A binder for this putative pentatricopeptide protein from the IRL clade faces a chemically mixed surface. The site is mostly helical, with greasy leucines, isoleucines and a valine set among lysines, arginines and aspartates. The problem is to cover the hydrocarbon without leaving those charges stranded.

Target sequence: MVMSYKVQFLSSNWIIIAKGFKLDHVSYRTLINELCKTGETRAALQVLRKIERILVKPNVLMYTTIIDSLCKDKLVIDAYDLYSEMIKKISPDVVTYNTLVHGFCIAGQLKEAIGFIDHTLLKT

Starting nanobody (VHH): DVQLVESGGGLVQAGGSLGLSCAASGTIPINDDVGWYRQAPGKQREMVATSLGLLGDYYADSAKGRFTISRDNAKNTVYLQMNSLKPEDTAVYYCNYQKPKGLLGYVDYWGQGTQVTVSS

This is the structural model for those sequences.
């Protein structure tokens, strides 16, 4: 399958000009990472949804990158919701776990962080 | 809410072509996903073609090389050009718009469907 991407930069959110090359997991991960680095967390999440729609399986790195970006945006509840969706599909790693704990702690939600730790450790 | 109305279905001989249209009652943002699905009798609804907005178009293996999705944003209309039709393509074809809802969710809008029948 060959996909051709043309991303039009209308509000400085999206500029990626794909010159007819085949996109794969590495290309999607790179796009998600760049969107997160520029603070475009919503756009990164839209890319994740689009690749799921075409049956490309997102990997742990794609999820963790967006979860981390949500935490940095102070959207820790949304980060937890995405994590909850993730664990139904793929196994998170220690980086994913630490990202959420750190996110709860930074947001001042220490009880939620402790509860998350207890639930995760007790179930393993 | 968005209403979708499909048209262009009908009876066609194997090897023939048919163009489907899907008119939306409102604006569909250029980066939002729209697609065509089909359901044959006794089968589950399956994806045929999806336009992922700025990420390009995607086709099921059964449609690759024969079908082309396109859209006219000025007319809020989505098209499916079907060439080299086979009896196996006989189904009710549905237009879909997957509208983002909030940060993590979406709402699917479906048309009423249009029957395509390919005779041998």
């Amino acid at each position: 399958m060959v996909m051709s991407y043309k991303v039009q930069f209308l509000s400085s959110n999206w500029i990626i000009i794909a010159k007819g090359f085949k996109l794969d997991h590495v290309s999607y991960r790179t796009l998600i990472n760049e969107l997160c680095k520029t603070g475009e967390t919503r756009a990164a999440l839209q890319v994740l949804r689009k690749i799921e729609r075409i049956l490309v399986k997102p990997n742990v790195l794609m999820y963790t990158t967006i979860i981390d970006s949500l935490c940095k945006d102070k959207l820790v509840i949304d980060a937890y919701d995405l994590y909850s969706e993730m664990i139904k599909k793929i196994s998170p790693d220690v980086v994913t776990y630490n990202t959420l704990v750190h996110g709860f702690c930074i947001a001042g939600q220490l009880k939620e962080a402790i509860g998350f730790i207890d639930h995760t450790l007790l179930k393993t | 809410d968005v209403q979708l109305v499909e048209s262009g279905g009908g009876l066609v001989q194997a090897g023939g072509s048919l163009g489907l249209s899907c008119a939306a009652s409102g604006t569909i943002p250029i980066n939002d996903d729209v697609g065509w699905y089909r359901q044959a009798p006794g089968k589950q609804r399956e994806m045929v073609a999806t336009s992922l907005g700025l990420l390009g178009d995607y086709y099921a293996d059964s449609a690759k090389g024969r079908f082309t999705i396109s859209r006219d944003n000025a007319k809020n209309t989505v098209y499916l050009q079907m060439n080299s039709l086979k009896p196996e393509d006989t189904a009710v074809y549905y237009c879909n718009y997957q509208k983002p809802k909030g940060l993590l969710g979406y709402v699917d809008y479906w048309g009423q469907g249009t029957q395509v029948t390919v005779s041998s």

Every structure and outcome here was computed, and no affinity was measured. Residues are numbered sequentially along each chain, not by an antibody scheme. Each variant was built on the best design so far, called the parent.

## L to W at position 104

On a quick pass, L to W at position 104 seemed to hurt predicted binding. In the parent, this CDR3 leucine rested against the target's L45 and D81, and its backbone hydrogen-bonded to R49. The tryptophan variant could not be placed reliably, so its contacts are unknown. The double ring may have been too bulky here, and leucine stayed.

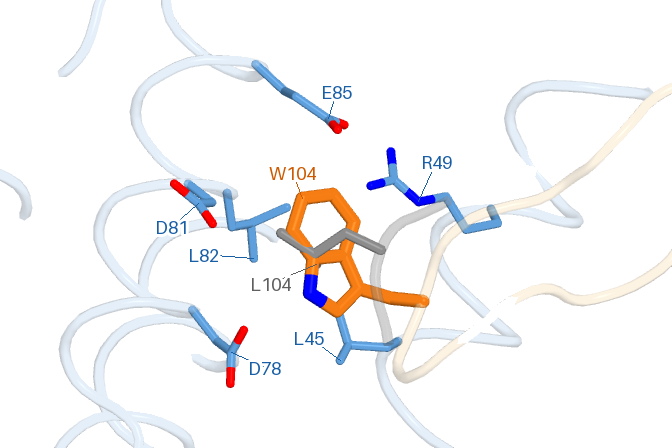
L to W at position 104 near the target's L45, R49 and D81, with the old side chain gray, the new one orange and target residues blue. Dashes in these pictures mark polar contacts in a single prediction; the description keeps to bonds found in a majority of the models.

## L to N at position 54, L to F at position 55

With L to N at position 54 and L to F at position 55 in place, modelled binding was weaker than the parent's. These CDR2 leucines had lain against the target's W14 and K50, respectively. The variant gave no trustworthy pose. Either the added polarity or the added bulk could have been responsible, and both changes were dropped.

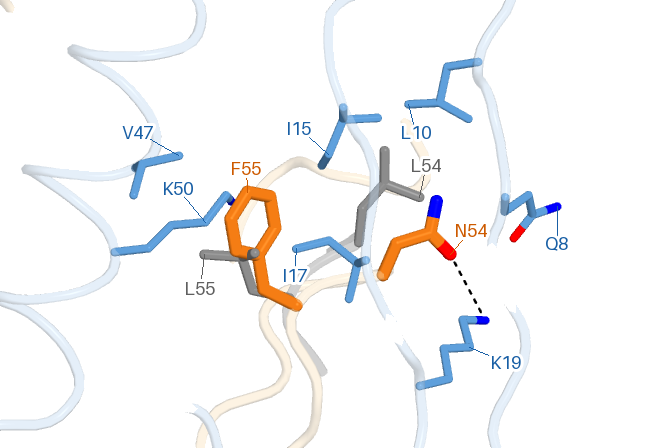
L to N at position 54 and L to F at position 55, with the target's I15, V47 and K50.

## G to K at position 56

When G to K at position 56 went into the binder, predicted affinity held. This CDR2 glycine had no steady partner, whereas lysine reached the target's K22. The pose shifted, and the binder's N31 and M47 gained contacts with the target's Q46 and R53. Pairing two lysines may have offset those gains. The parent stood.

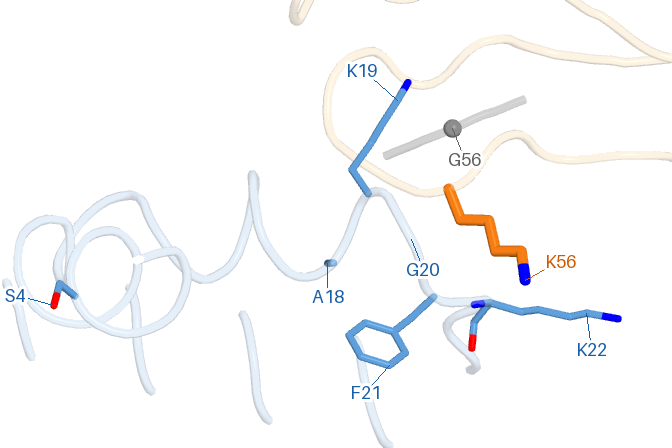
G to K at position 56, near the target's A18, F21 and K22.

## D to N at position 33

At first look, D to N at position 33 seemed neutral for predicted binding. The CDR1 aspartate had formed a salt bridge with the target's K50 and touched R53. Asparagine instead hydrogen-bonded to both the side chain and backbone of K50. The pose moved, trading several contacts, including the bond from the binder's N96 to the target's R53. A neutral polar group could apparently stand in for the charge, but D33 was retained.

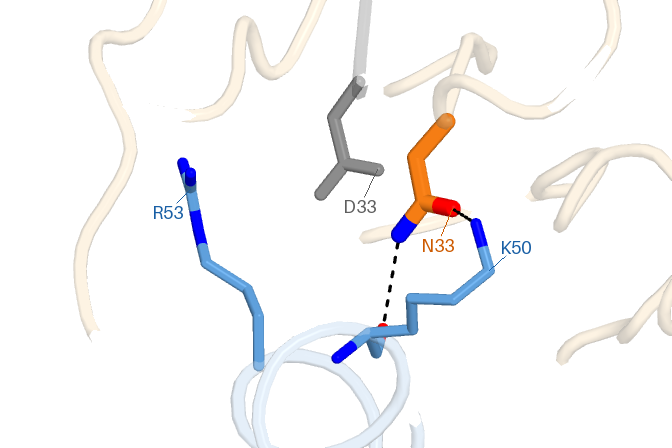
D to N at position 33, beside the target's K50 and R53.

## N to G at position 31, Q to R at position 98

With N to G at position 31 and Q to R at position 98, computed binding was about the same as the parent's. Glycine in CDR1 kept the hydrogen bond to the target's K50, which used the backbone anyway. In CDR3, arginine still lay against the target's R53 but replaced glutamine's hydrogen bond with a close approach of like charges. Their separate effects were unresolved, and neither was kept.

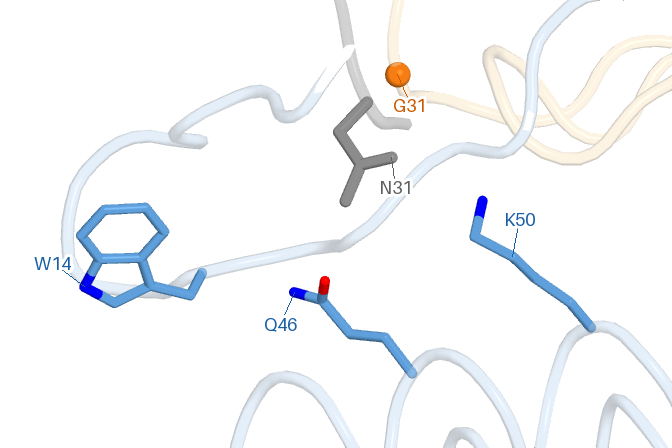
N to G at position 31, with the target's W14, Q46 and K50.

## Q to Y at position 98

When Q to Y at position 98 was introduced, predicted affinity rose. Tyrosine gave up glutamine's hydrogen bond to the target's R53 but stayed in contact with that side chain. Aromatic rings pair well with arginine's flat, positive head, which may have been worth more than the lost bond. This variant became the parent.

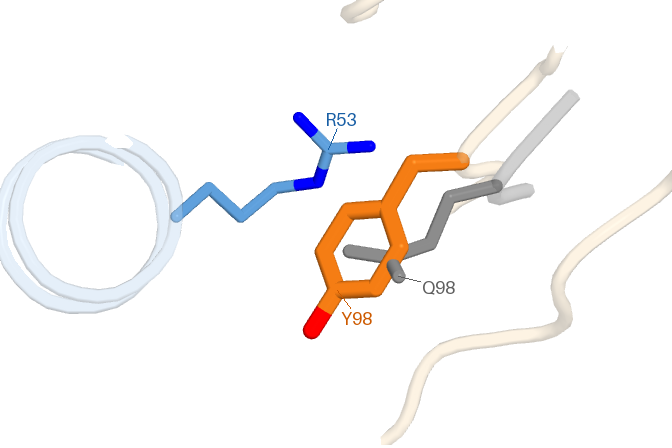
Q to Y at position 98, next to the target's R53.

## I to S at position 30

A quick check of I to S at position 30 suggested no difference in predicted binding. Neither side chain made a lasting contact with the target from this CDR1 position, which probably explains why such different chemistry mattered so little. Isoleucine remained.

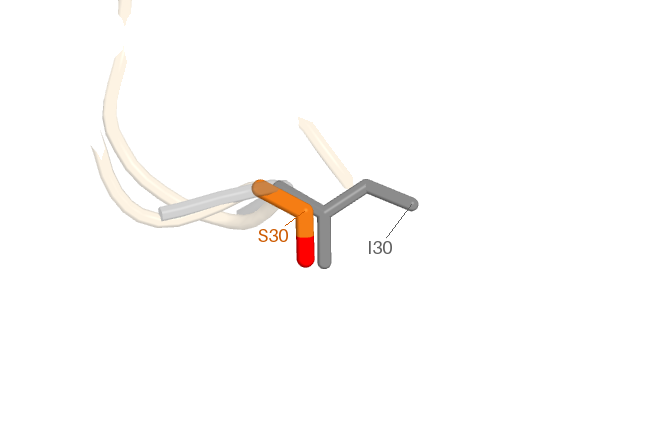
I to S at position 30, with no target residue close enough to draw.

## Y to L at position 58

With Y to L at position 58 in place, modelled binding was far weaker than the parent's. Both side chains reached from CDR2 to the target's I54, but the binder's L52 lost its packing against the target's K50. That alone hardly explains so large a drop. Perhaps the flat ring had also supported the loop. The change was discarded.

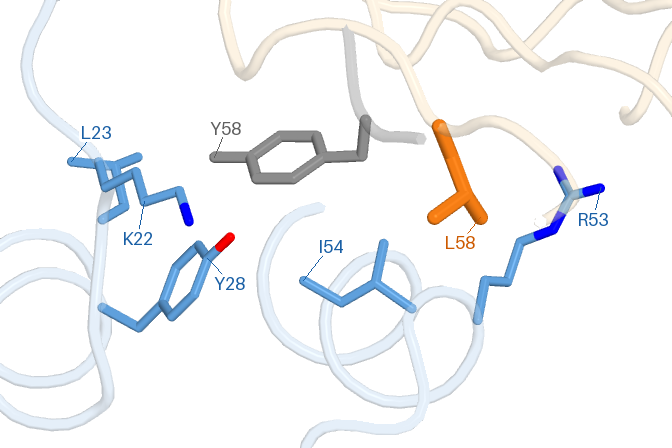
Y to L at position 58, with the target's Y28, R53 and I54.

## L to F at position 55

When L to F at position 55 went in alone, predicted affinity fell. Leucine had touched only the target's K50, while phenylalanine also reached W14, L31 and V47. Meanwhile the binder's L54 lost its hold on the target's W14. The ring may have won its contacts by crowding a neighbor, a reminder that touching more need not mean fitting better. The parent kept leucine.

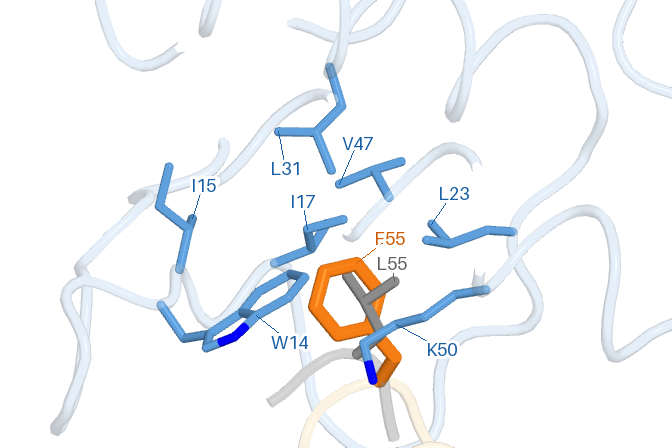
L to F at position 55, among the target's W14, L31, V47 and K50.

## D to W at position 33

On a quick pass, D to W at position 33 seemed to hurt predicted binding badly. It removed the salt bridge to the target's K50, and no dependable pose emerged. Since asparagine had been tolerated, the lost charge was probably not the whole story. More likely, this spot needed something small and polar. Aspartate stayed.

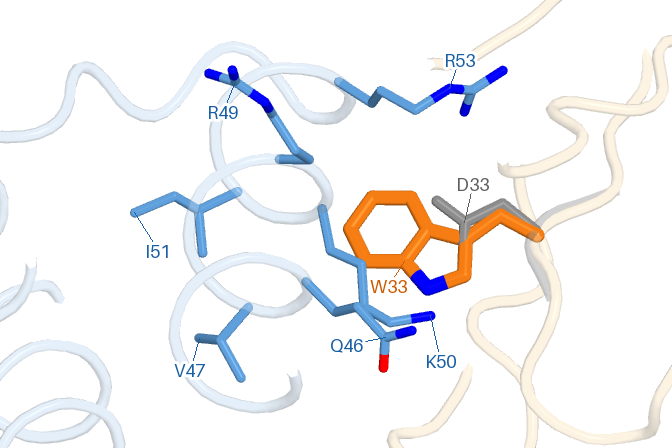
D to W at position 33, laid onto the parent's pose near the target's K50 and R53.

## G to P at position 56, L to I at position 103

With G to P at position 56 and L to I at position 103, computed binding was stronger than the parent's. Proline settled against the target's A18 and L23, where glycine had offered nothing steady, and may also have stiffened CDR2. In CDR3, isoleucine kept leucine's contact with the target's D78 but exchanged R42 and L45 for L75.

In CDR1, N31 and D32 both gained hydrogen bonds to the target's Q46, while the binder's D33 stopped packing against the target's R53. Neither change could be credited alone, and both entered the new parent.

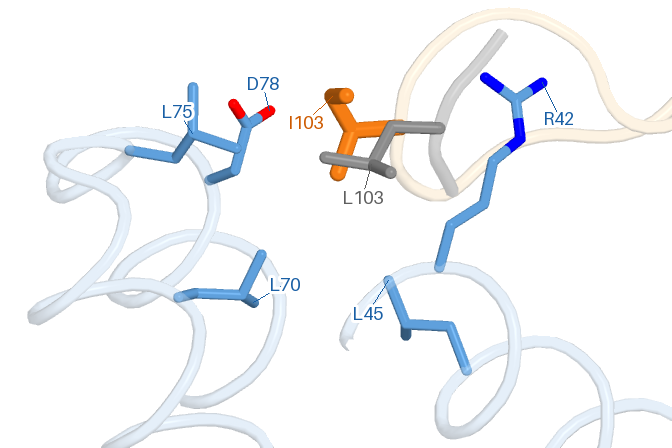
L to I at position 103, with the target's R42, L45, L75 and D78.

## G to W at position 53, Y to W at position 98

When G to W at position 53 and Y to W at position 98 went in together, predicted affinity fell. In CDR2, a glancing contact with the target's K50 became a backbone hydrogen bond, while the binder's W98 spread across the target's R49, K50 and R53. The binder's D108 also gained a salt bridge to that R53.

However, CDR1 lost both hydrogen bonds to the target's Q46 and its backbone bond to K50. The added bulk may have displaced that loop, though neither tryptophan could be singled out. Both were dropped.

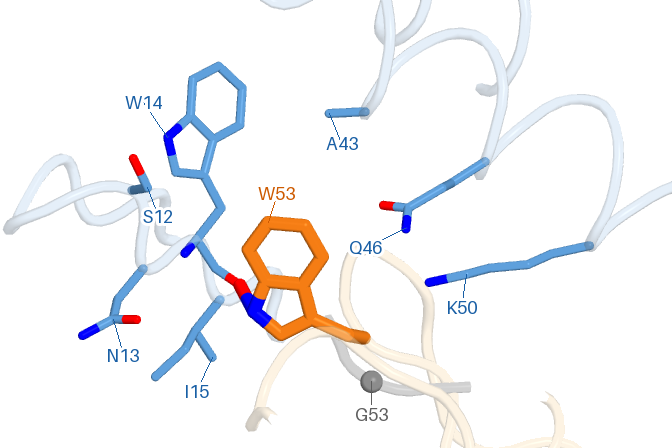
G to W at position 53, near the target's W14, Q46 and K50.

## Y to F at position 58

At first look, Y to F at position 58 seemed to leave predicted binding unchanged. Phenylalanine met the target's I54 just as tyrosine had. Set beside the leucine variant, this suggested that the ring mattered and the hydroxyl was dispensable. The parent kept tyrosine.

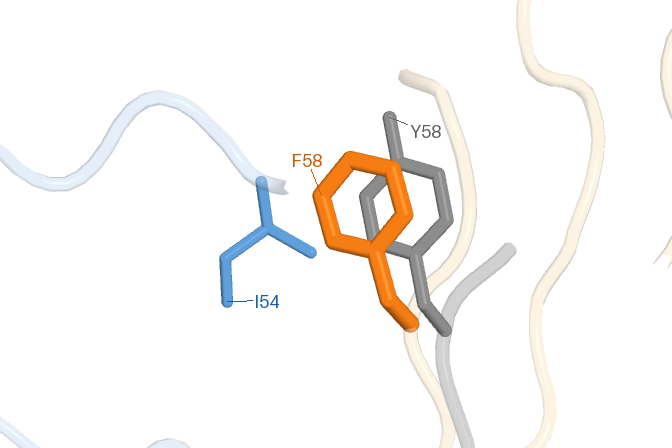
Y to F at position 58, beside the target's I54.

## L to F at position 104

With L to F at position 104 in place, modelled binding was far weaker than the parent's. Leucine by now nestled among the target's L45, D78, D81 and L82. Phenylalanine touched all four plus R49, but the backbone hydrogen bond to R49 disappeared, as did the bond from the binder's D32 to the target's Q46. As with tryptophan, a ring probably fitted this space poorly. Leucine was retained.

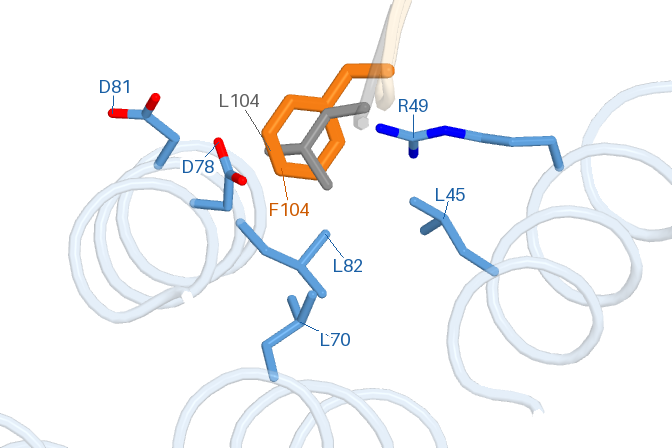
L to F at position 104, among the target's L45, R49, D78, D81 and L82.

## L to I at position 55

When L to I at position 55 went into the binder, predicted affinity rose. Isoleucine kept the contact with the target's K50 and added Y28 and V47. The binder's L54 gained the target's A43, V47 and K50, although its N31 lost the bond to Q46 and its L52 left I54. Unlike phenylalanine, the compact isoleucine seemed to let both neighbors pack well. This change was kept.

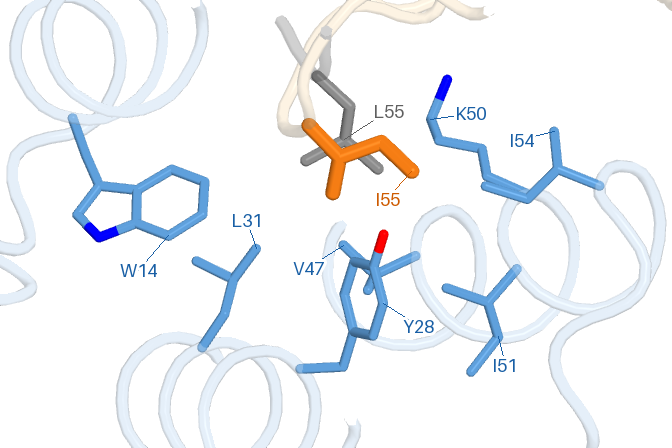
L to I at position 55, with the target's Y28, V47 and K50.

## What this target wants

The best design carried I55, P56, Y98 and I103. Its predicted binding was far better than the starting nanobody's, though the modelled interface was only moderately confident.

Final sequence: DVQLVESGGGLVQAGGSLGLSCAASGTIPINDDVGWYRQAPGKQREMVATSLGLIPDYYADSAKGRFTISRDNAKNTVYLQMNSLKPEDTAVYYCNYYKPKGILGYVDYWGQGTQVTVSS

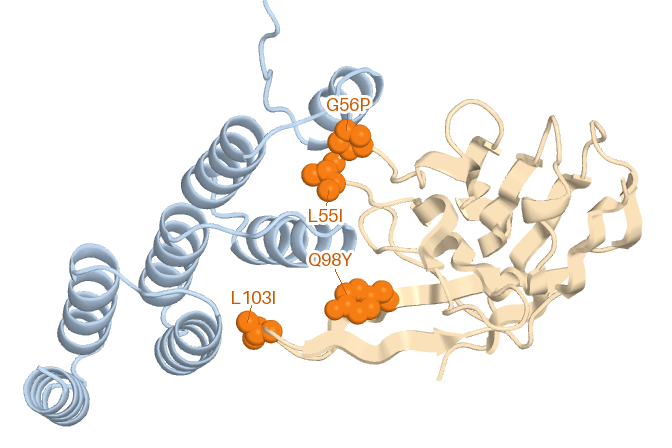
The final complex, with the target pale blue, the binder pale orange and side chains that differ from the start as orange spheres.

The predictions favored surrounding the target's K50 and R53. The binder's D33 formed salt bridges to both, its N31 and L52 backbones bonded to K50, and its Y37 and N96 bonded to R53. A small polar residue suited binder position 33, and tyrosine suited position 98, against the arginine.

Elsewhere they favored compact hydrocarbon: binder L54 and I55 over the target's V47 and K50, and binder L104 against the target's L45 and L82, with its backbone bonded to R49. P56 and I103 were favored as a pair, and position 58 called for a tyrosine or phenylalanine ring against the target's I54.

They argued against losing that ring, against the aromatics tried at binder positions 33, 55 and 104, and against paired tryptophans at 53 and 98. Added bulk often brought new contacts while costing the ones nearby.